Target, a DUF6907 domain-containing protein from Streptomyces (possibly a single domain of it): MSTPRTITIPTADHGDVQVTEPDWCTADHTGEAYREDIEHTGAETHLVVFTACHGPVRTLPIGFLWRPFSPTNNQIMATLLMADDWHELDPAALTRAADSLTGHATTLRVYARQLNELQAHGGENQ

Starting nanobody: QVQLVESGGGLVQPGGSLRLSCAASGFSVSKSNLYWVRQAPGKGPEWLSHMHYDGNIIKYTDSVKGRFTISRDNAKNTLYLQMNSLKPDDTAVYYCVARPQGRDRPYYWGQGTQVTVSS

Modelled complex:
């Protein structure tokens, strides 16, 4: 693990701003309009769902986000794209999302067992 | 596709008012940081106003504070700049700019609208 580095980010409102870049940041930091818009973003991880017809589907990208000079939230957060909308989640909210996804995984398995039974009987009441 | 289209520019006398509109498509103004920028002939861009996506944080540069008001209408997906007490120094091309919520989003710019303040 290398030491955190200090980088210089040009801004239109505060000139060149020196910031400490976290080691998980992959952003290239090309020119920001406002100092408060400076952000660090980590690499994304996706849920991959394998399908027979379409191959692997990548969804629910998640990664770290930090806006150190934000006037509304300067904490490191997770970002999750869900239902075509970005959500910024703290650790408790991320844990609740994980619990919900775990519950839905159980539901999928219940449906798979039920589907085996339905296919075995052809959808008939016999 | 993100698109921003400004309108409402024109010629106005000193002391007059104009209202600029910026119709957005391909993203929601309610979930975006929104800005107005102007560029006068031979000068660099001047960032005039900033509205945070979380609603109520609005900033203005000193040269327009008290005279210009940024606002939005989420139902119409439109950003506005009300410009009052216009001065010849306000003559410029005015751009609306947006940075939609998410990560690694660029600043998206409109095409600009000309405002000319002269008698």

The site on the target was largely acidic. It included Glu32, Glu36, Asp37, Glu39 and Glu44, a loop bearing Arg67, Ser70, Pro71 and Thr72, and strands bearing Thr79, Asp85 and Trp86. The starting nanobody reached it with all three CDR loops and the framework residue Trp47. Residues are numbered sequentially along each chain, without an antibody numbering scheme. All structures were computed rather than measured, so every effect on binding is a prediction.

The first mutant had methionine in place of His50 and tyrosine in place of His52, both in CDR2, and its predicted affinity was higher than that of the starting nanobody. Met50 lay against the target's Tyr34 and Glu36, as the histidine had, but gave up a hydrogen bond to Glu36. His52 had touched only the target's Pro71, whereas the longer Tyr52 also reached Glu36 and Thr72 and hydrogen-bonded to Ser70. Nearby, the binder's Lys59 gained a salt bridge to the target's Asp13. The wider reach of tyrosine was a plausible source of the gain, although the swaps were not tested separately. Both were carried forward, and this mutant became the working design.

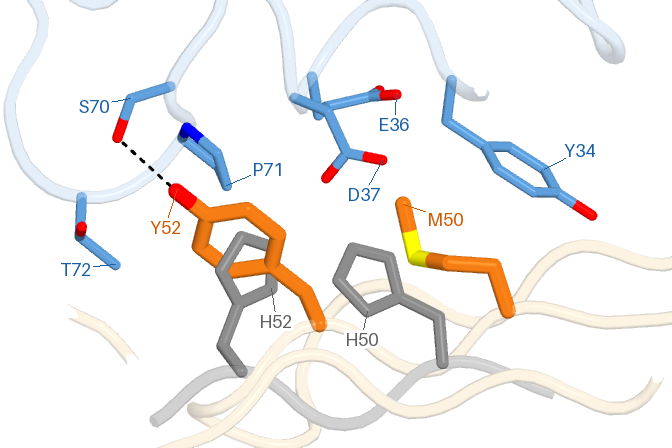
Tyrosine in place of His52 and methionine in place of His50, near the target's Tyr34, Glu36, Ser70 and Pro71, with old side chains in gray, new ones in orange and target residues in blue. Only one of the repeated predictions is pictured each time, with dashes for its possible hydrogen bonds; only those that persist from model to model count as bonds in the text.

With arginine in place of Lys59 in CDR2 and phenylalanine in place of Arg103 in CDR3, predicted affinity decreased. Lys59 had formed salt bridges with the target's Asp13 and Glu36, and arginine lost the one to Asp13. Phe103 covered much the same surface as Arg103, including the target's Thr41 and Trp86, but its ring could not supply the salt bridge to Glu44 or the hydrogen bonds to Thr79 and the backbone of Gly42 and Phe64. Either swap might have caused the decline, and neither was kept.

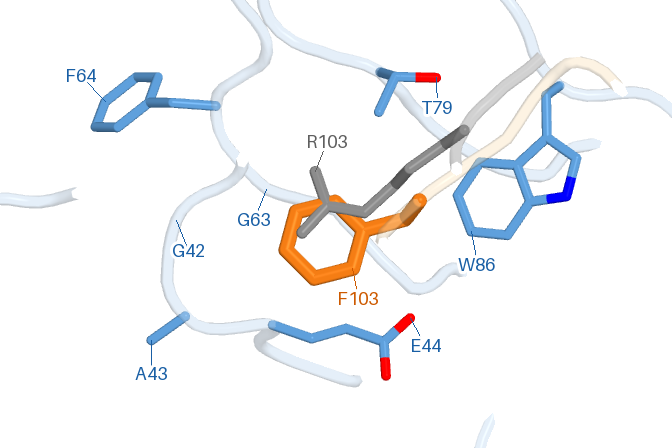
Phenylalanine in place of Arg103, with the target's Gly42, Glu44, Phe64, Thr79 and Trp86.

A mutant with threonine in place of Tyr35 in CDR1 and tryptophan in place of Tyr53 in CDR2 scored below the working design. The binder's Tyr35 had rested against the target's Tyr34 and Asp37 and hydrogen-bonded to Asp37, while the shorter threonine reached only Tyr34. Tyr53 had hydrogen-bonded to the target's Thr72, which tryptophan only grazed. The binder's Tyr52 also lost its bond to Ser70. These lost polar contacts probably mattered, but the cost could not be divided between the swaps.

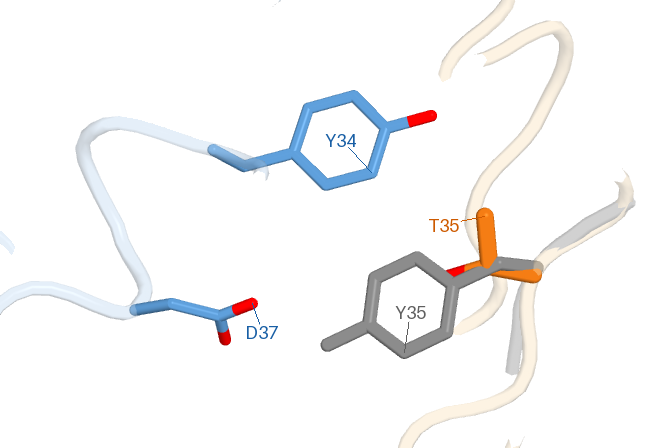
Threonine in place of the binder's Tyr35, beside the target's Tyr34 and Asp37.

Asparagine in place of Asp104, in CDR3, made the modelled interaction stronger. The aspartate had hydrogen-bonded to the target's Thr41 and, through the backbone, to Glu39, but this held its negative charge close to that of Glu39. Asparagine, which is nearly the same shape but neutral, preserved those bonds. Relief of charge repulsion was therefore the likely explanation, and the swap joined the working design.

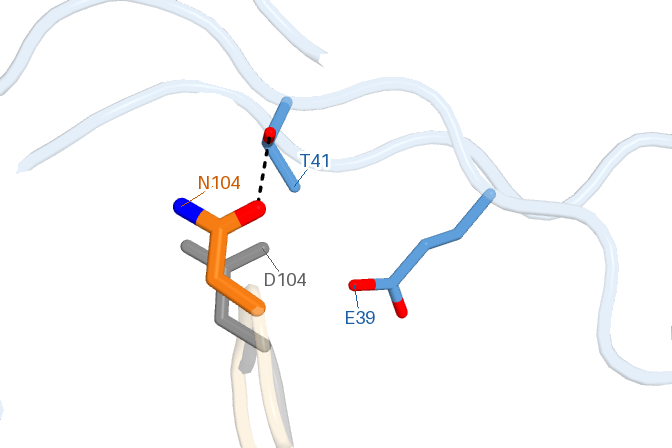
Asparagine in place of Asp104, next to the target's Glu39 and Thr41.

Proline in place of Arg103 left predicted affinity about the same. Proline still touched the target's Thr41, Thr79 and Trp86, but lost the salt bridge to Glu44 and the hydrogen bonds to Gly42 and Thr79. The contacts did not explain why this cost so little. One possibility was that proline, whose ring restricts the backbone, compensated by steadying CDR3. The working design retained arginine.

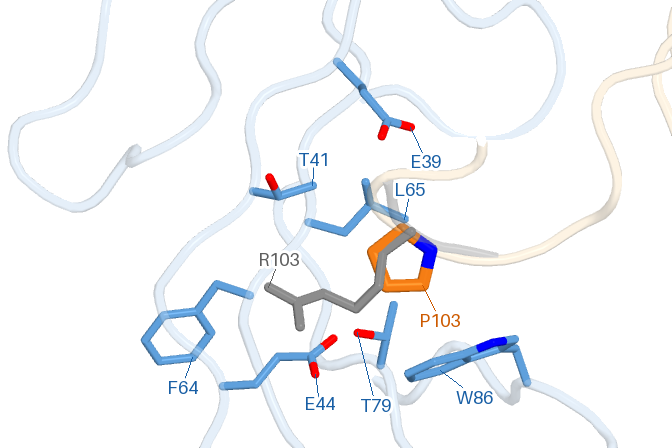
Proline in place of Arg103, with target residues including Thr41, Glu44, Thr79 and Trp86.

The mutant with threonine in place of Ser28, in CDR1, scored level with the working design. Neither residue made a lasting contact with the target, so the added methyl group apparently had nothing to engage. Elsewhere, the binder's Trp47 lost touch with the target's Ala12 at no evident cost. The swap was not adopted.

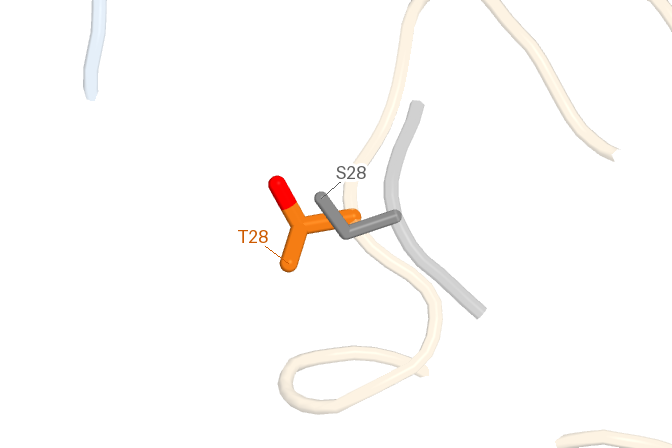
Threonine in place of Ser28, with no target residue near enough to be drawn.

Predicted affinity was lower with methionine in place of Arg103. Methionine followed the arginine across the target's Thr41, Glu44, Gly63, Thr79 and Trp86, but made neither its salt bridge nor its hydrogen bonds. The binder also lost the backbone hydrogen bond from Gly102 to the target's Arg67 and the salt bridge from Lys59 to Asp13. Since proline had been tolerated, the missing charge alone could not account for the result. A flexible, nonpolar chain may have offered neither the polar contacts of arginine nor the rigidity of proline, and Arg103 stayed.

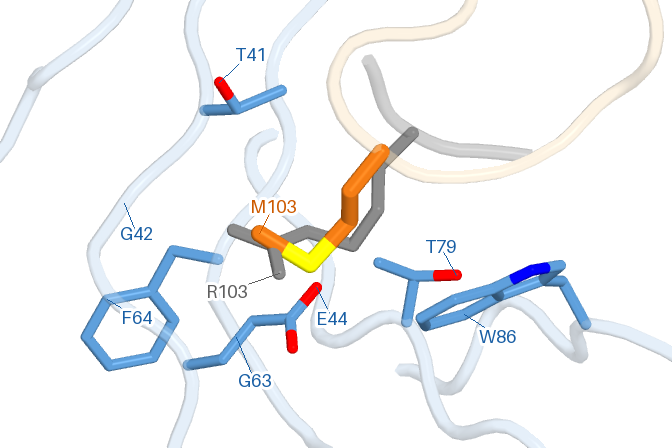
Methionine in place of Arg103, among the target's Thr41, Gly42, Glu44, Thr79 and Trp86.

Isoleucine in place of Arg99, in CDR3, made the nanobody far less likely to bind, by the model. Arg99 had formed a salt bridge with the target's Glu39 and a hydrogen bond to the backbone of Asp37. The mutant could not be placed reliably on the target, so its contacts were unknown. A short, branched hydrocarbon can supply neither interaction, which suggested that the arginine anchored CDR3 to this acidic stretch. The swap was discarded.

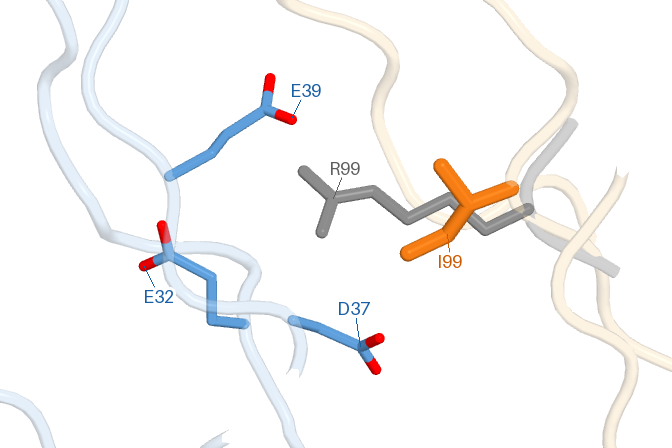
Isoleucine in place of Arg99, near the target's Glu32, Asp37 and Glu39.

With phenylalanine in place of Tyr52, the modelled interaction got weaker. The ring still lay against the target's Glu36 and Pro71 and now touched Thr72, but the contact with Ser70, including the hydrogen bond, was gone. Because the two side chains differ only by a hydroxyl, this pointed to a useful role for that group, and tyrosine was retained.

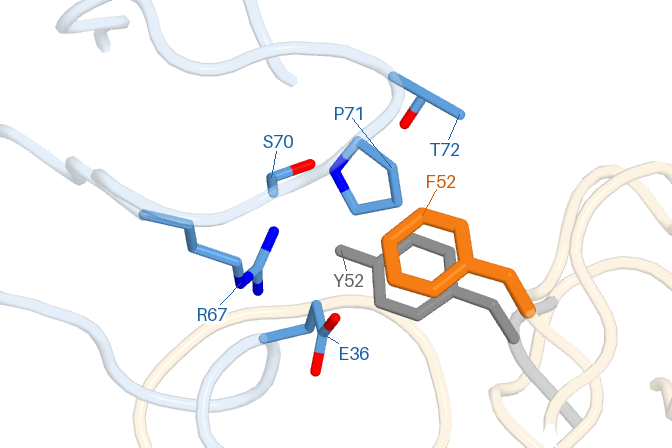
Phenylalanine in place of Tyr52, with the target's Glu36, Ser70, Pro71 and Thr72.

Glutamate in place of Tyr107, in CDR3, decreased predicted affinity sharply. The tyrosine had nestled against the target's Glu32, Ala33 and Asp37, with hydrogen bonds to Asp37 and the backbone of Ala33. No dependable binding geometry emerged for the mutant. The swap removed both the ring and its hydrogen-bond donor, and presumably brought a negative charge close to the target's carboxylates. It was not kept.

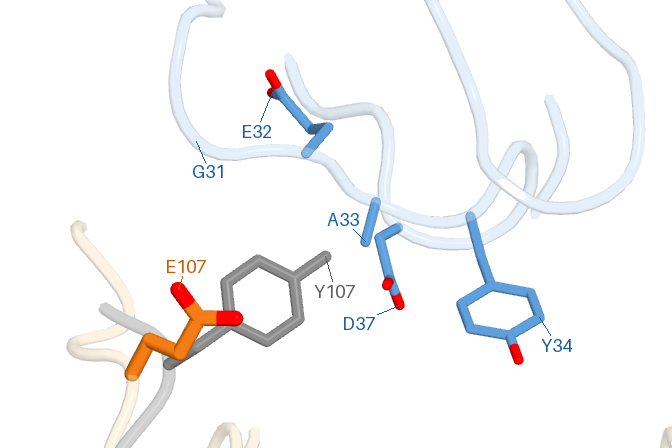
Glutamate in place of Tyr107, laid onto the earlier design's pose, near the target's Glu32, Ala33 and Asp37.

Serine in place of Tyr52 scored below the working design. Whereas tyrosine had spanned the target's Glu36, Ser70 and Pro71, serine made no persistent contact with the target. Taken with the phenylalanine mutant, this suggested that neither a hydroxyl nor a ring was sufficient alone, and that the ring both covered the surface and held the polar group within reach. Tyr52 remained.

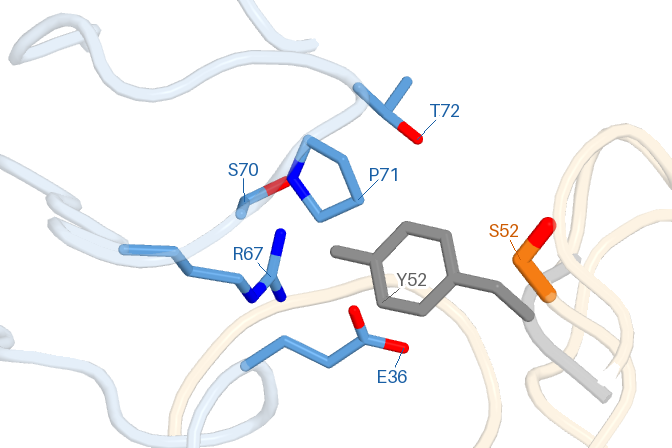
Serine in place of Tyr52, with the target's Glu36, Ser70 and Pro71.

Predicted affinity increased with alanine in place of Asn56, in CDR2. Both residues touched the target's Pro71, and no other contact changed, so the contacts offered no clear explanation. A small nonpolar side chain may suit the proline ring better than an amide with no hydrogen-bond partner on the target. Ala56 was carried into the working design.

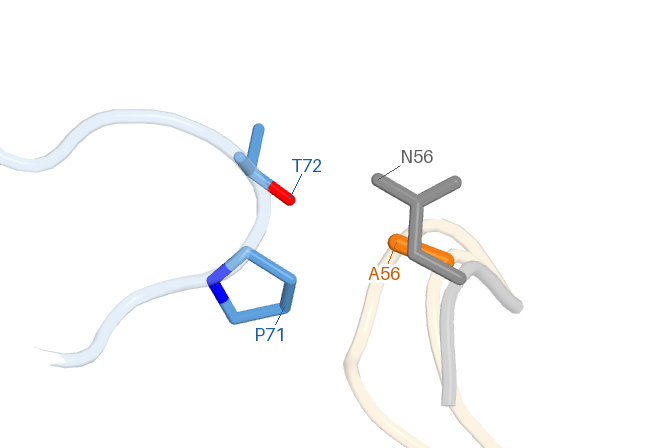
Alanine in place of Asn56, beside the target's Pro71 and Thr72.

A mutant with glutamate in place of Lys59 scored far below the working design. Lysine had bridged the target's Asp13 and Glu36 while leaning on Tyr34. The model found no convincing placement for the mutant, most likely because reversing the charge turned attraction to those acidic residues into repulsion. Lysine was kept.

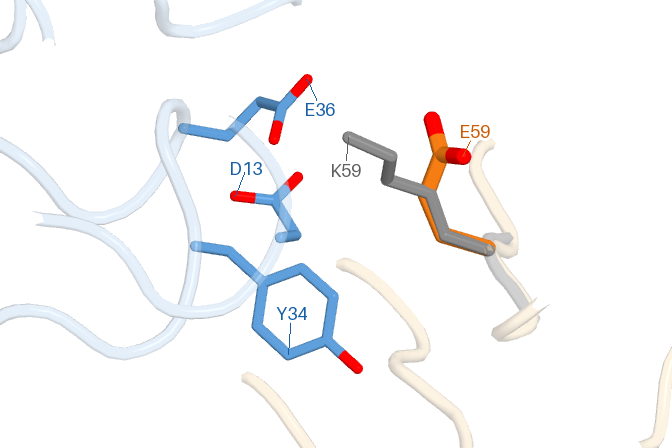
Glutamate in place of Lys59, laid onto the earlier design's pose, with the target's Asp13, Tyr34 and Glu36.

Leucine in place of Ile57, in CDR2, made no appreciable difference to predicted affinity. Leucine maintained the contact with the target's Pro71 and also touched Glu36. Either hydrophobic shape seemed adequate here, and the working design kept isoleucine.

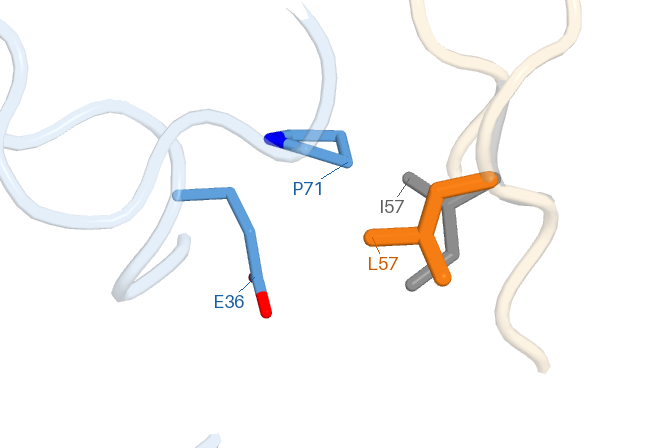
Leucine in place of Ile57, near the target's Glu36 and Pro71.

Threonine in place of Ser28 was tried again, now in the design carrying Ala56, and the modelled interaction was essentially unchanged. As before, neither side chain engaged the target steadily, and serine stayed.

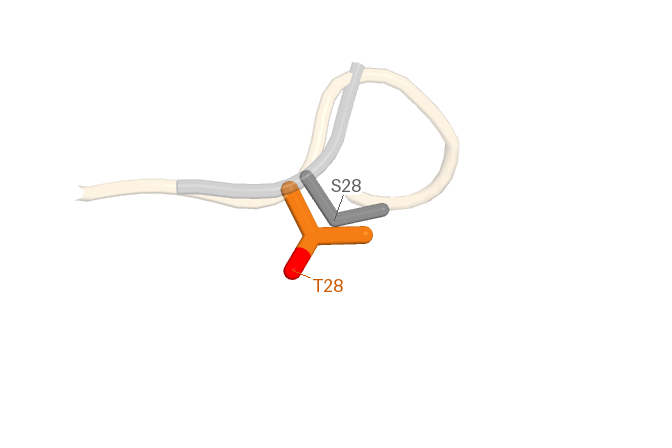
Threonine in place of Ser28, shown without target residues because none lies close enough.

With tryptophan in place of Tyr52, the nanobody was about as likely to bind, by the model. Tryptophan covered the target's Glu36, Ser70 and Pro71 as tyrosine had, but hydrogen-bonded to Thr72 instead of Ser70. The binder's Asn33 lost a hydrogen bond to the target's Asp37, and Met50 lost contact with Glu36. The result fitted the inference that this position favored a large ring with a polar group able to reach the target loop. Tyrosine was retained.

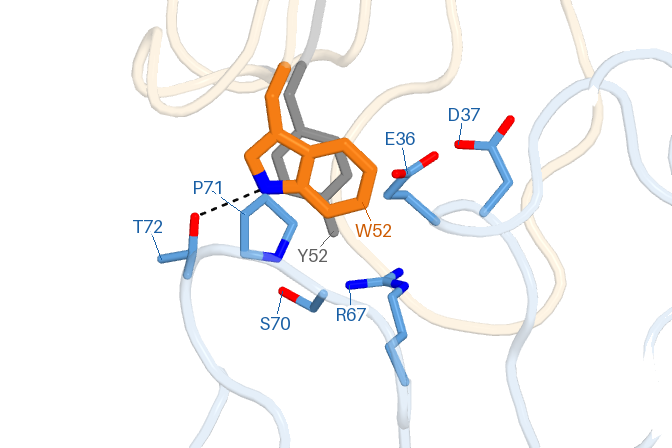
Tryptophan in place of Tyr52, with the target's Glu36, Ser70, Pro71 and Thr72.

The best design overall therefore differed from the start by Met50, Tyr52, Ala56 and Asn104. Its predicted affinity was far higher than that of the starting nanobody, although the modelled interface carried only moderate confidence.

Final nanobody: QVQLVESGGGLVQPGGSLRLSCAASGFSVSKSNLYWVRQAPGKGPEWLSMMYYDGAIIKYTDSVKGRFTISRDNAKNTLYLQMNSLKPDDTAVYYCVARPQGRNRPYYWGQGTQVTVSS

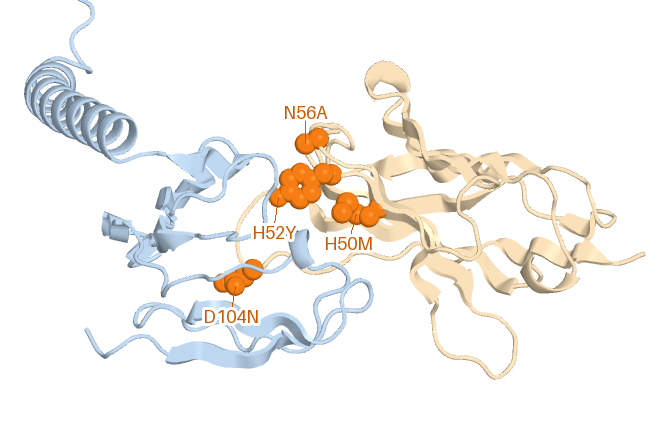
The whole final complex, with the target in pale blue, the binder in pale orange and the side chains that differ from the start as orange spheres.

Overall, the predictions favored a binder that met this acidic surface with positive charges and hydrogen-bond donors. The largest predicted losses followed swaps at the binder's Arg99, which faced the target's Glu32, Asp37 and Glu39; Lys59, which bridged Asp13 and Glu36; and Tyr107, which bonded to Ala33 and Asp37. Binder position 52 did best with tyrosine or tryptophan against the target's Ser70 to Thr72 loop, position 56 with alanine rather than asparagine, and position 104 with a neutral amide beside Glu39. Position 103 accepted arginine or proline, position 57 either isoleucine or leucine, and position 28 serine or threonine. Met50, Tyr35 and Tyr53 belonged to the best design but were never tested alone. The predictions argued against acidic side chains at binder positions 59, 104 and 107, isoleucine at 99, methionine at 103, and loss of either the ring or its polar group at 52.